# Reading an antibody interface on a DUF3791 protein

The surface this antibody Fv covers is largely helical, with acidic side chains set among hydrophobic ones. It belongs to a DUF3791 domain-containing protein from Prevotellaceae.

Target: MDLTHNIIEYVNCCVGAFANRFKLTLAQSYAYLRRFKGIDFLIDCYAAEHTLSIEDVVEDIMLLCQKNGGRVGC

Starting binder: VH: QITLKESGPTLVKPTQTLTLTCSFSGFSLSTFDMGVGWIRQPPGKALEWLALISRNVAKIHTTSLKTRLTISKDTSKNQVVLTMTNMDPVDTATYYCARVSLWGGNFAASIQIWGQGTTVTVSS VL: ELVLTQPPSVSAAPGQKVTISCSGSSSRIAKLPISWYQQLPGTAPKLLIYDNNKRPSGIPDRFSGSKSGTSATLGITGLQTGDEADYYCGTFERVDYAVVFGGGTELTVL

Predicted starting complex, target first:
Amino acid sequence: MDLTHNIIEYVNCCVGAFANRFKLTLAQSYAYLRRFKGIDFLIDCYAAEHTLSIEDVVEDIMLLCQKNGGRVGC
Amino acid sequence: QITLKESGPTLVKPTQTLTLTCSFSGFSLSTFDMGVGWIRQPPGKALEWLALISRNVAKIHTTSLKTRLTISKDTSKNQVVLTMTNMDPVDTATYYCARVSLWGGNFAASIQIWGQGTTVTVSS
Amino acid sequence: ELVLTQPPSVSAAPGQKVTISCSGSSSRIAKLPISWYQQLPGTAPKLLIYDNNKRPSGIPDRFSGSKSGTSATLGITGLQTGDEADYYCGTFERVDYAVVFGGGTELTVL
Repeated sequence: MDLTHNIIEYVNCCVGAFANRFKLTLAQSYAYLRRFKGIDFLIDCYAAEHTLSIEDVVEDIMLLCQKNGGRVGC
Repeated sequence: QITLKESGPTLVKPTQTLTLTCSFSGFSLSTFDMGVGWIRQPPGKALEWLALISRNVAKIHTTSLKTRLTISKDTSKNQVVLTMTNMDPVDTATYYCARVSLWGGNFAASIQIWGQGTTVTVSS
Repeated sequence: ELVLTQPPSVSAAPGQKVTISCSGSSSRIAKLPISWYQQLPGTAPKLLIYDNNKRPSGIPDRFSGSKSGTSATLGITGLQTGDEADYYCGTFERVDYAVVFGGGTELTVL
């Protein structure tokens, strides 16, 4: 199993957890995270983020997206 | 054994461009778990974080510096380069490069090893 | 905005214990590990404590760290004149890929 596959699975897991936390559909969660650079962050920072609890990752991507103009979690 | 060393000019005039090179050994930026950070310290003042570069990420910390700072790397030479344009006397400081552990294990989220620093004076 | 606040200076006699505080401006600090750096006069900083309370190899156990909520403390026992230095707390804010430093504390050993 290559690293790209692991990152894709990880991103999908985080998109789902974010959707659950903020009561979004999966499509809404993905679109929001893509628009406000949450997906880019998870890919770029996989080394650090994948070692955290899912709750901590959801908080990180919430804050990252807010810094880029997103309003979820405000 | 991990070492980092800063090199570049020690005196620049206002408006000139400063280029600093961090040469390091004992680790590589080809892995996901390490980064090189730049920190400065004006004489008698606190440490100020400037920038981080890793395998995947290059990030300038402050908005006020984004138009003046560039950070780049040459992974094969174990070098990182910081360039700062339009230098001003308030930029007079000792500049450090340092290894940052990004991994969630030992030393995670900390500056593990610092270079010796290079003092840059900006004066007319 | 994430800010770490330290006292500007502390002092104590050789052999005594001192503590240096590091107070965070935000509940975010509770979620981030704290590190401590020692800067001896005229030298680069070095890592003293990481992950709130862990010591790198070569750091004596008279240096200790703790964290409660948004506040962290560096403890130094058995003070020596060689401990006279500036001490900085710091935390790595993952979403900014940046270390936030405290303002530093000058320790004087009298």

All structures and binding effects here are computed, not measured. Binder residues carry VH or VL, and all others belong to the target. Numbering is sequential along each chain. Each mutant is made from the running best, initially the starting binder.

## The VL loops and the acidic patch

Problem: VL Arg94 forms salt bridges with Glu49 and Asp60 and touches Leu52. How does tyrosine in its place rate?

Solution: Very harmful, the prediction says. No reliable complex emerges, probably because a neutral ring cannot replace those charge pairs. The running best stays, as it does unless a mutant improves on it.

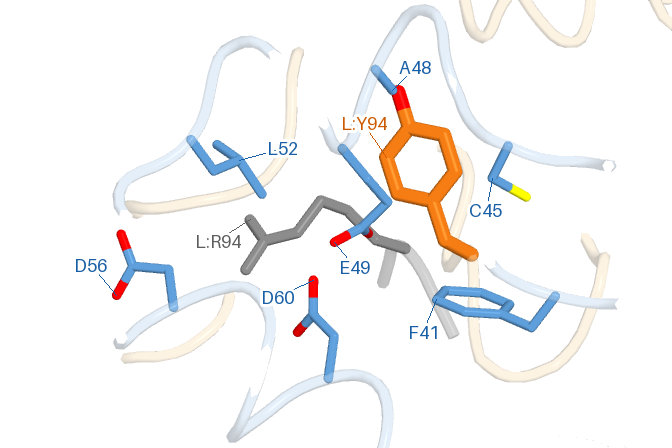
Tyrosine (orange) in place of VL Arg94 (gray), with target residues including Glu49 and Asp60 in blue. These views use one predicted model apiece and draw its polar contacts as dashes; the text goes by what most predictions agree on, which may be fewer bonds.

Problem: VL Lys31 grazes Asp56 and Glu59, while VL Val95 rests against Asp60, Leu64 and Lys67. Is binding preserved with tyrosine and glutamate in their respective places?

Solution: No, predicted binding falls sharply, leaving the binder's placement uncertain. Glutamate may be repelled by Asp60.

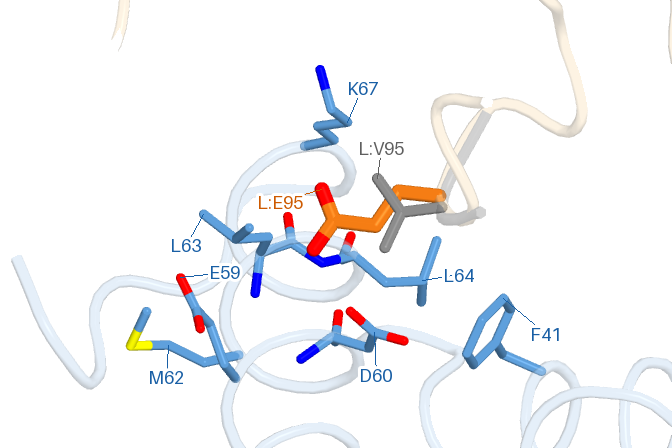
Glutamate in place of VL Val95, overlaid on the earlier pose near Asp60, Leu64 and Lys67.

Problem: Does tyrosine alone in place of VL Lys31, beside Asp56 and Glu59, tighten the hold?

Solution: Seemingly not; the modelled grip loosens. The ring lies against both acids but offers no countercharge. The milder loss suggests that glutamate added harm in the previous mutant.

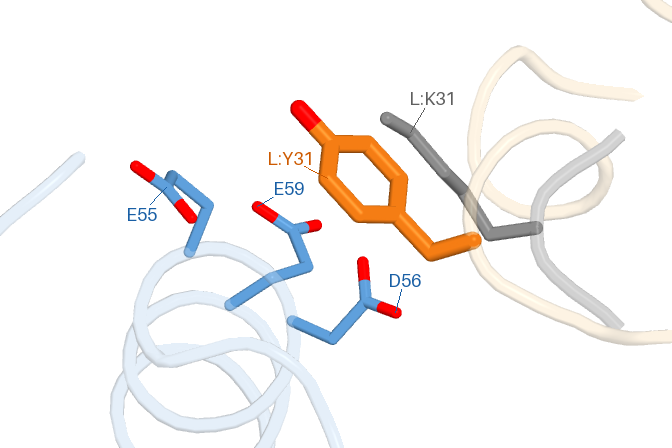
Tyrosine in place of VL Lys31, near Glu55, Asp56 and Glu59.

## VL CDR3 and the VH loops

Problem: VH Asn56 touches Asp44, and VL Arg94 pairs with Glu49 and Asp60. Do aspartate and serine in their respective places affect binding?

Solution: They seem to: computed binding weakens greatly, with no settled pose. Both mutations make the binder more negative, which probably suits this acidic surface poorly.

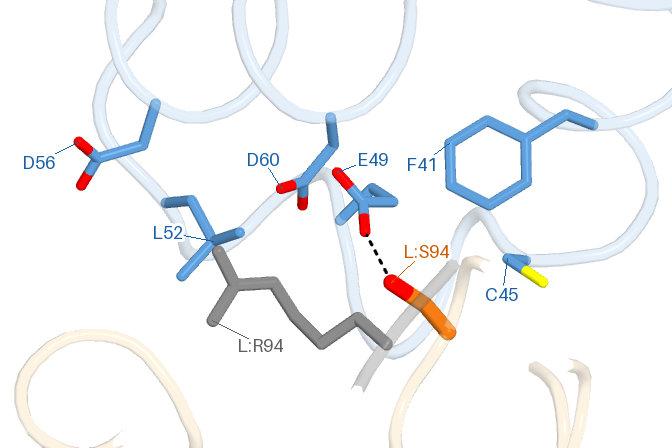
Serine in place of VL Arg94, near Glu49, Leu52 and Asp60.

Problem: VH Ala58 makes no lasting target contact. How does serine in its place rate?

Solution: Most likely neutral, by prediction. Serine also stays off the target, which may explain why, although VH Trp103 picks up Leu3 and Tyr46. Alanine stays.

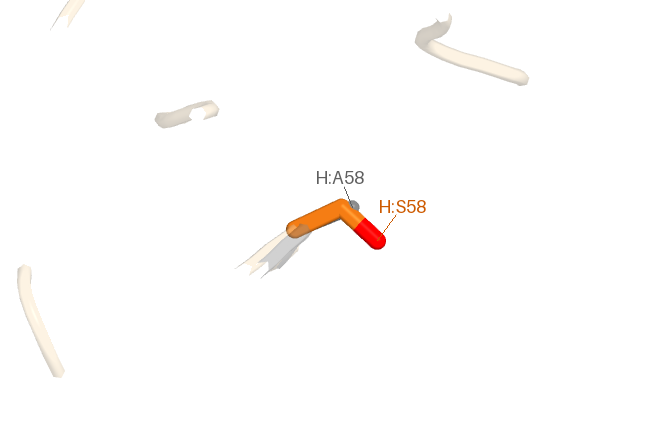
Serine in place of VH Ala58, with the old binder overlaid on the new pose and no target residue nearby.

Problem: VH Phe32 lies against Leu3 and Ala47, and VL Arg94 bridges Glu49 and Asp60. Is binding preserved with leucine and lysine in their respective places?

Solution: No, it is predicted to drop. Lysine keeps both salt bridges and touches Phe41, but leucine loses hold of the target and VH Trp103 leaves Ala47. Lost packing may be the cost, though neither mutation is tested alone.

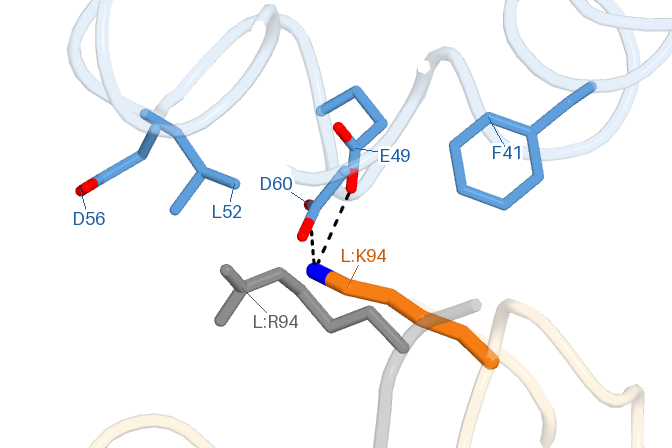
Lysine in place of VL Arg94, near Phe41, Glu49 and Asp60.

Problem: VH Asn56 meets Asp44, and VL Val95 meets Asp60, Leu64 and Lys67. Does tyrosine in place of each give a tighter hold?

Solution: Seemingly not; the predicted grip loosens greatly. No dependable pose shows why, though a ring may be too bulky for the valine's site.

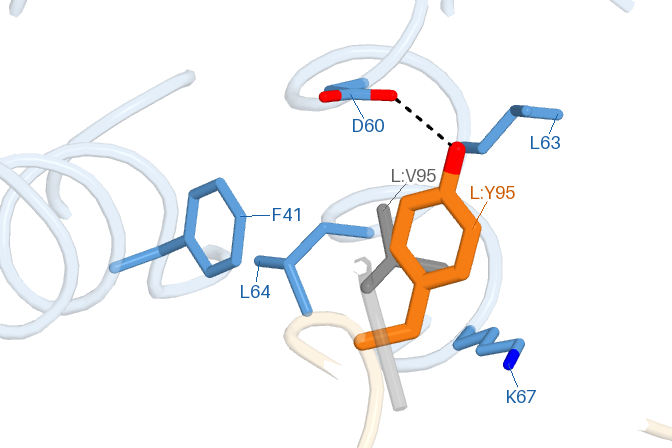
Tyrosine in place of VL Val95, near Asp60, Leu64 and Lys67.

Problem: VL Arg94 pairs with Glu49 and Asp60, and VL Tyr97 touches Cys45. Do histidine and leucine in their respective places affect binding?

Solution: Apparently so: modelled binding is far weaker and the arrangement unresolved. Histidine, short and mostly uncharged, probably cannot bridge the acids, and losing the tyrosine may add to the cost.

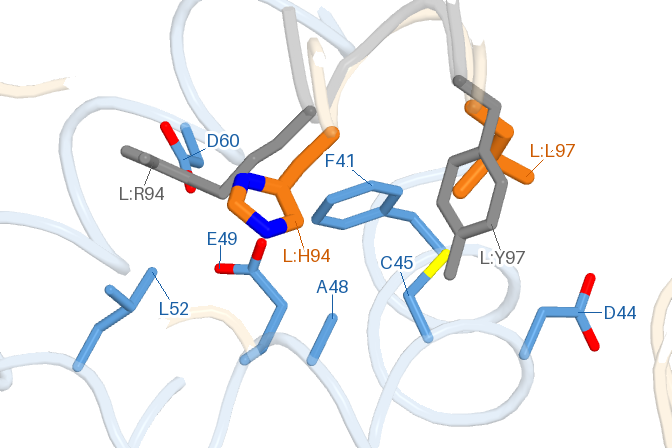
Histidine and leucine in place of VL Arg94 and VL Tyr97, near Cys45, Glu49 and Asp60.

Problem: VH Asn56 touches Asp44, and VL Arg94 engages Glu49 and Asp60. How do arginine and threonine in their respective places rate?

Solution: Most likely harmful to predicted binding. The binder shifts, and the new arginine forms salt bridges with Asp40 and Asp44 and touches Ile43. Threonine hydrogen-bonds to Glu49 and meets Phe41 and Cys45. These gains may only partly repay the lost charge pairs.

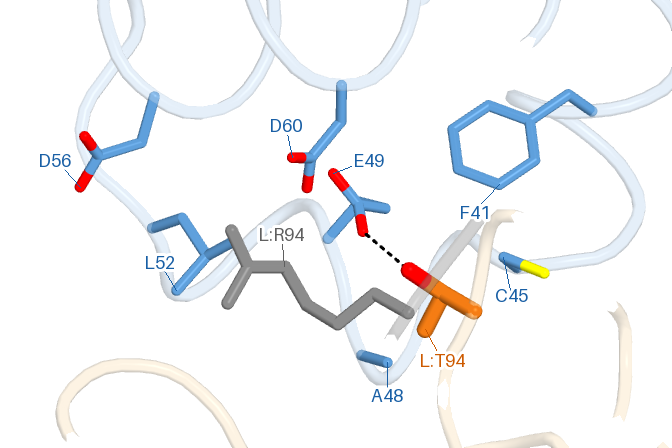
Threonine in place of VL Arg94, near Phe41, Cys45 and Glu49.

Problem: VH Val57 rests on Asp44, and VL Arg94 bridges Glu49 and Asp60. Is binding preserved with isoleucine and tyrosine in their respective places?

Solution: No, computed binding is much reduced, without a clear pose. Tyrosine does that alone, so isoleucine offers no evident rescue.

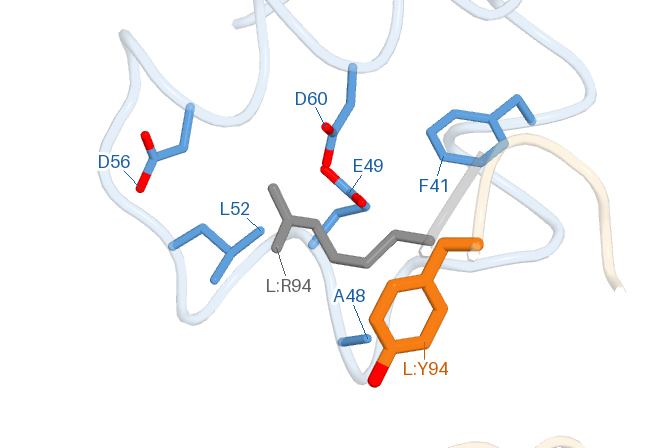
Tyrosine in place of VL Arg94, near Glu49, Leu52 and Asp60.

Problem: VL Val95 contacts Asp60, Leu64 and Lys67, and VL Tyr97 contacts Cys45. Do asparagine and leucine in their respective places tighten the hold?

Solution: Seemingly not; the expected grip is far looser, and the docking uncertain. VL Arg94 is still present, so charge alone appears insufficient without the nonpolar packing beside it.

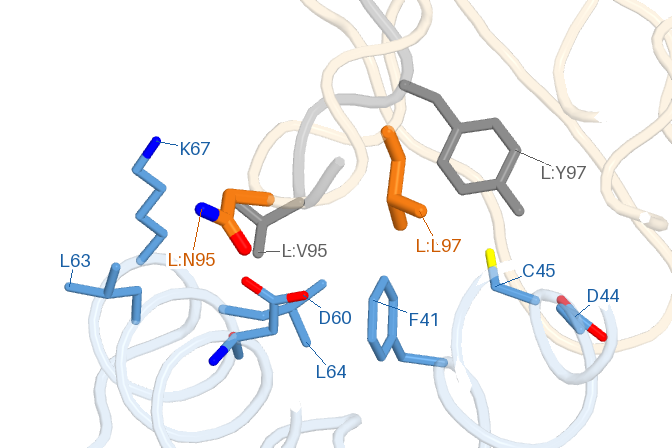
Asparagine and leucine in place of VL Val95 and VL Tyr97, near Phe41, Cys45 and Leu64.

## The CDR1 loops and VH CDR2

Problem: VL Arg28 forms salt bridges with Glu59 and Asp60 and leans on Leu63. Does asparagine in its place affect binding?

Solution: It seems to: predicted binding weakens severely, and no trustworthy pose remains. Asparagine presumably lacks both the charge and the reach this site needs.

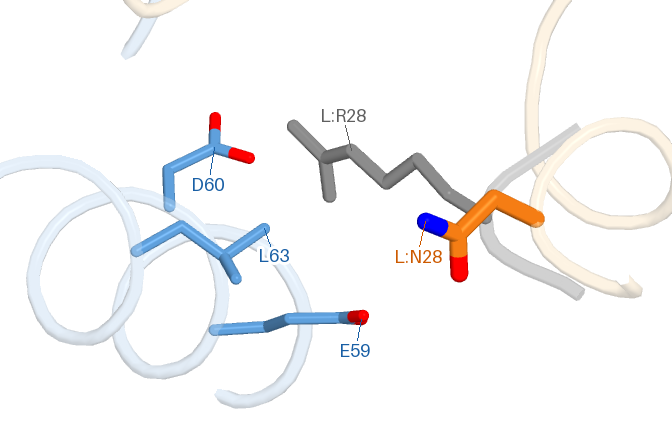
Asparagine in place of VL Arg28, overlaid on the earlier pose near Glu59, Asp60 and Leu63.

Problem: VH Val57 sits against Asp44. How does glutamate in its place rate?

Solution: Harmful, most likely, as modelled. The new carboxylate lies close to Asp44, suggesting repulsion between like charges.

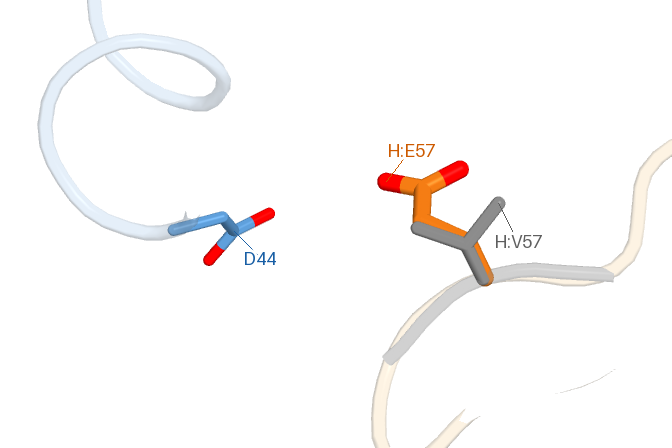
Glutamate in place of VH Val57 near Asp44, with the old binder overlaid on the new pose.

Problem: VH Phe32 covers Leu3 and Ala47, and VL Arg28 pairs with Glu59 and Asp60. Is binding preserved with methionine and valine in their respective places?

Solution: No, predicted binding drops steeply, and the binder cannot be placed reliably. Losing the arginine could suffice, as with asparagine, so methionine's share is unknown.

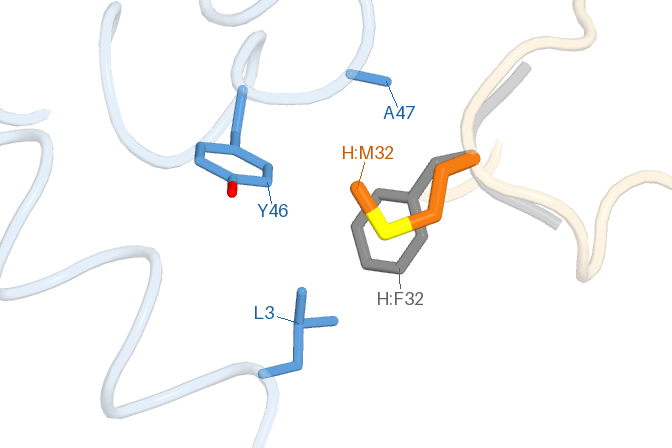
Methionine in place of VH Phe32, overlaid on the earlier pose near Leu3, Tyr46 and Ala47.

Problem: VH Arg55 has no steady partner on the target. Does tryptophan in its place tighten the hold?

Solution: Seemingly yes, by prediction. Tryptophan settles against Leu3, and VH Phe32 gains His50. Covering more hydrophobic surface plausibly helps. This mutant becomes the running best.

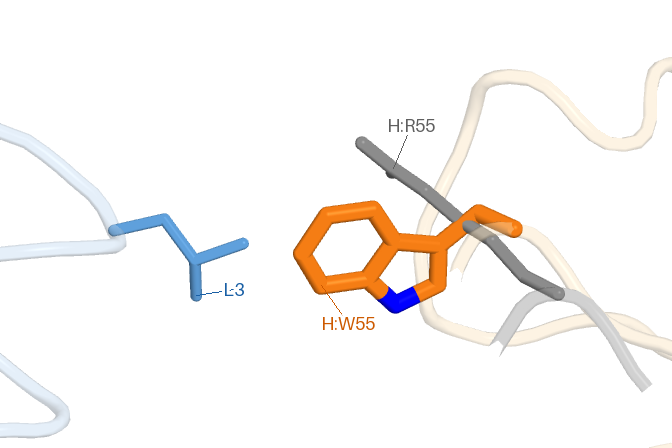
Tryptophan in place of VH Arg55, beside Leu3.

## VH CDR3 and its neighbours

Problem: VH Trp103 now lies against His50 and Thr51, while VH Ala109 makes no lasting contact. Do glycine and glutamate in their respective places affect binding?

Solution: They seem to: computed binding improves. Glycine skims Ala47 and Ala48, glutamate rests on Ala48, and VH Leu102 forms a backbone-to-backbone hydrogen bond with Ala48. VH Trp55 trades Leu3 for Ile7. The loop may now fit closer, though neither mutation can be credited alone. Both join the running best.

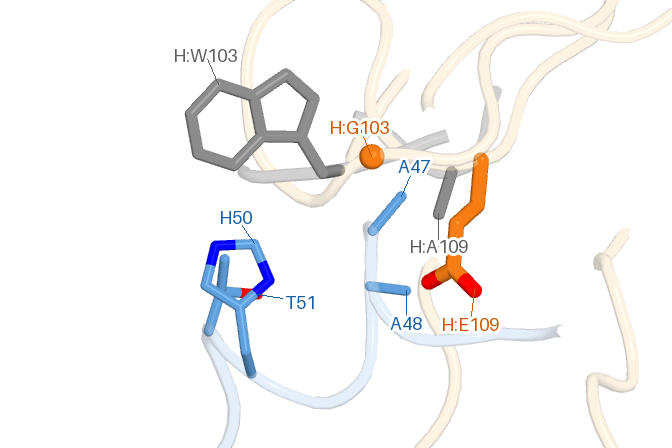
Glycine and glutamate in place of VH Trp103 and VH Ala109, near Ala47, Ala48, His50 and Thr51.

Problem: VH Phe32 now touches Leu3, Tyr46 and Ala47, while VH Ser54 has no steady contact. How does isoleucine in place of each rate?

Solution: Most likely beneficial, by prediction. VH Ile32 keeps the same partners, VH Ile54 reaches Asp44, and VL Tyr97 gains Phe41. Added packing may outweigh the loss of the Ile7 contact and the backbone bond to Ala48. Both mutations are carried forward.

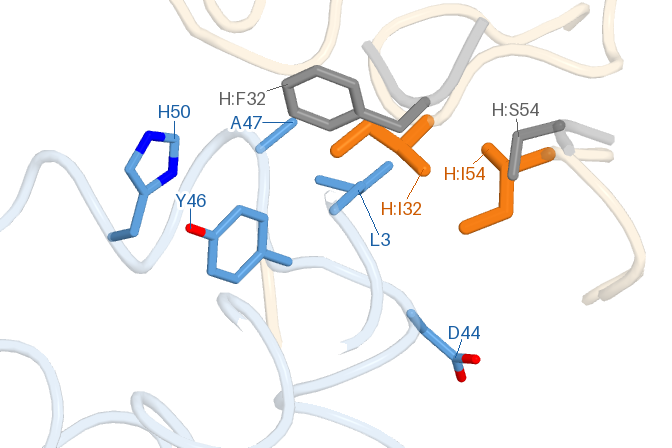
Isoleucines in place of VH Phe32 and VH Ser54, near Leu3, Asp44, Tyr46 and Ala47.

Problem: VH Ile54 rests on Asp44, and VH Leu102 brushes Ala47 and Ala48. Is binding preserved with threonine and tyrosine in their respective places?

Solution: No, modelled binding is reduced. Tyrosine touches Cys45 and hydrogen-bonds to Asp44, which also gains a bond from VH Trp55. However, VH Thr54 and VH Val57 lose contact with Asp44. The new bonds may not repay that packing, and neither mutation is kept.

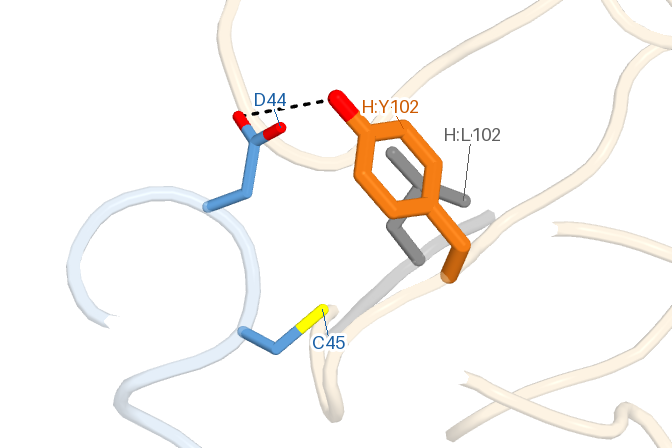
Tyrosine in place of VH Leu102 near Asp44 and Cys45, with the old binder overlaid on the new pose.

## The whole interface

The overall best is predicted to bind far better than the start. It carries VH Ile32, VH Ile54, VH Trp55, VH Gly103 and VH Glu109, with VL unchanged.

Final binder: VH: QITLKESGPTLVKPTQTLTLTCSFSGFSLSTIDMGVGWIRQPPGKALEWLALIIWNVAKIHTTSLKTRLTISKDTSKNQVVLTMTNMDPVDTATYYCARVSLGGGNFAESIQIWGQGTTVTVSS VL: ELVLTQPPSVSAAPGQKVTISCSGSSSRIAKLPISWYQQLPGTAPKLLIYDNNKRPSGIPDRFSGSKSGTSATLGITGLQTGDEADYYCGTFERVDYAVVFGGGTELTVL

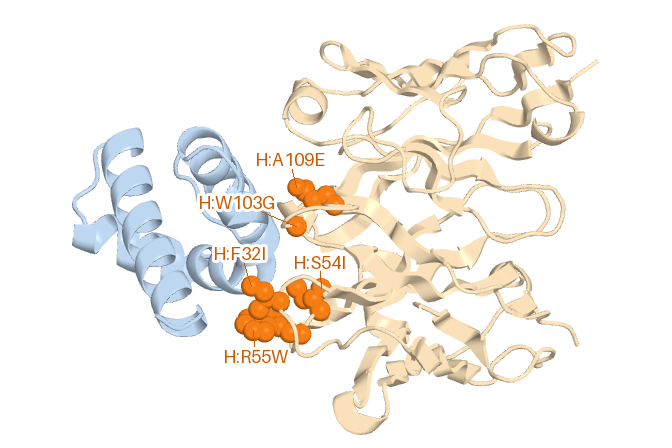
The final complex, with the target pale blue, the binder pale orange and the mutated side chains as orange spheres.

On VL, the predictions favor long, positive side chains facing the acids: VL Arg94 at Glu49 and Asp60, VL Arg28 at Asp60, and VL Lys31 at Asp56. Beside them, compact, nonpolar VL Val95 fits against Phe41, Leu63 and Leu64. Aromatic VL Tyr97 covers Phe41 and Cys45 and hydrogen-bonds to Asp44, and VL Asp96, never varied, pairs with Lys67.

On VH, they favor hydrophobic packing, with VH Ile32 on Leu3, Tyr46 and Ala47, and VH Ile54 and VH Val57 against Asp44. Small VH Gly103 is favored together with VH Glu109, which rests on Ala48. VH Trp55 helps when introduced, though the final contacts do not explain its role.

The predictions argue against removing the VL positive charges, putting acids beside Asp44 or Asp60, or trading packing for hydrogen bonds. Bulky or polar replacements for VL Val95 also look unfavorable, although that evidence comes only from paired mutations.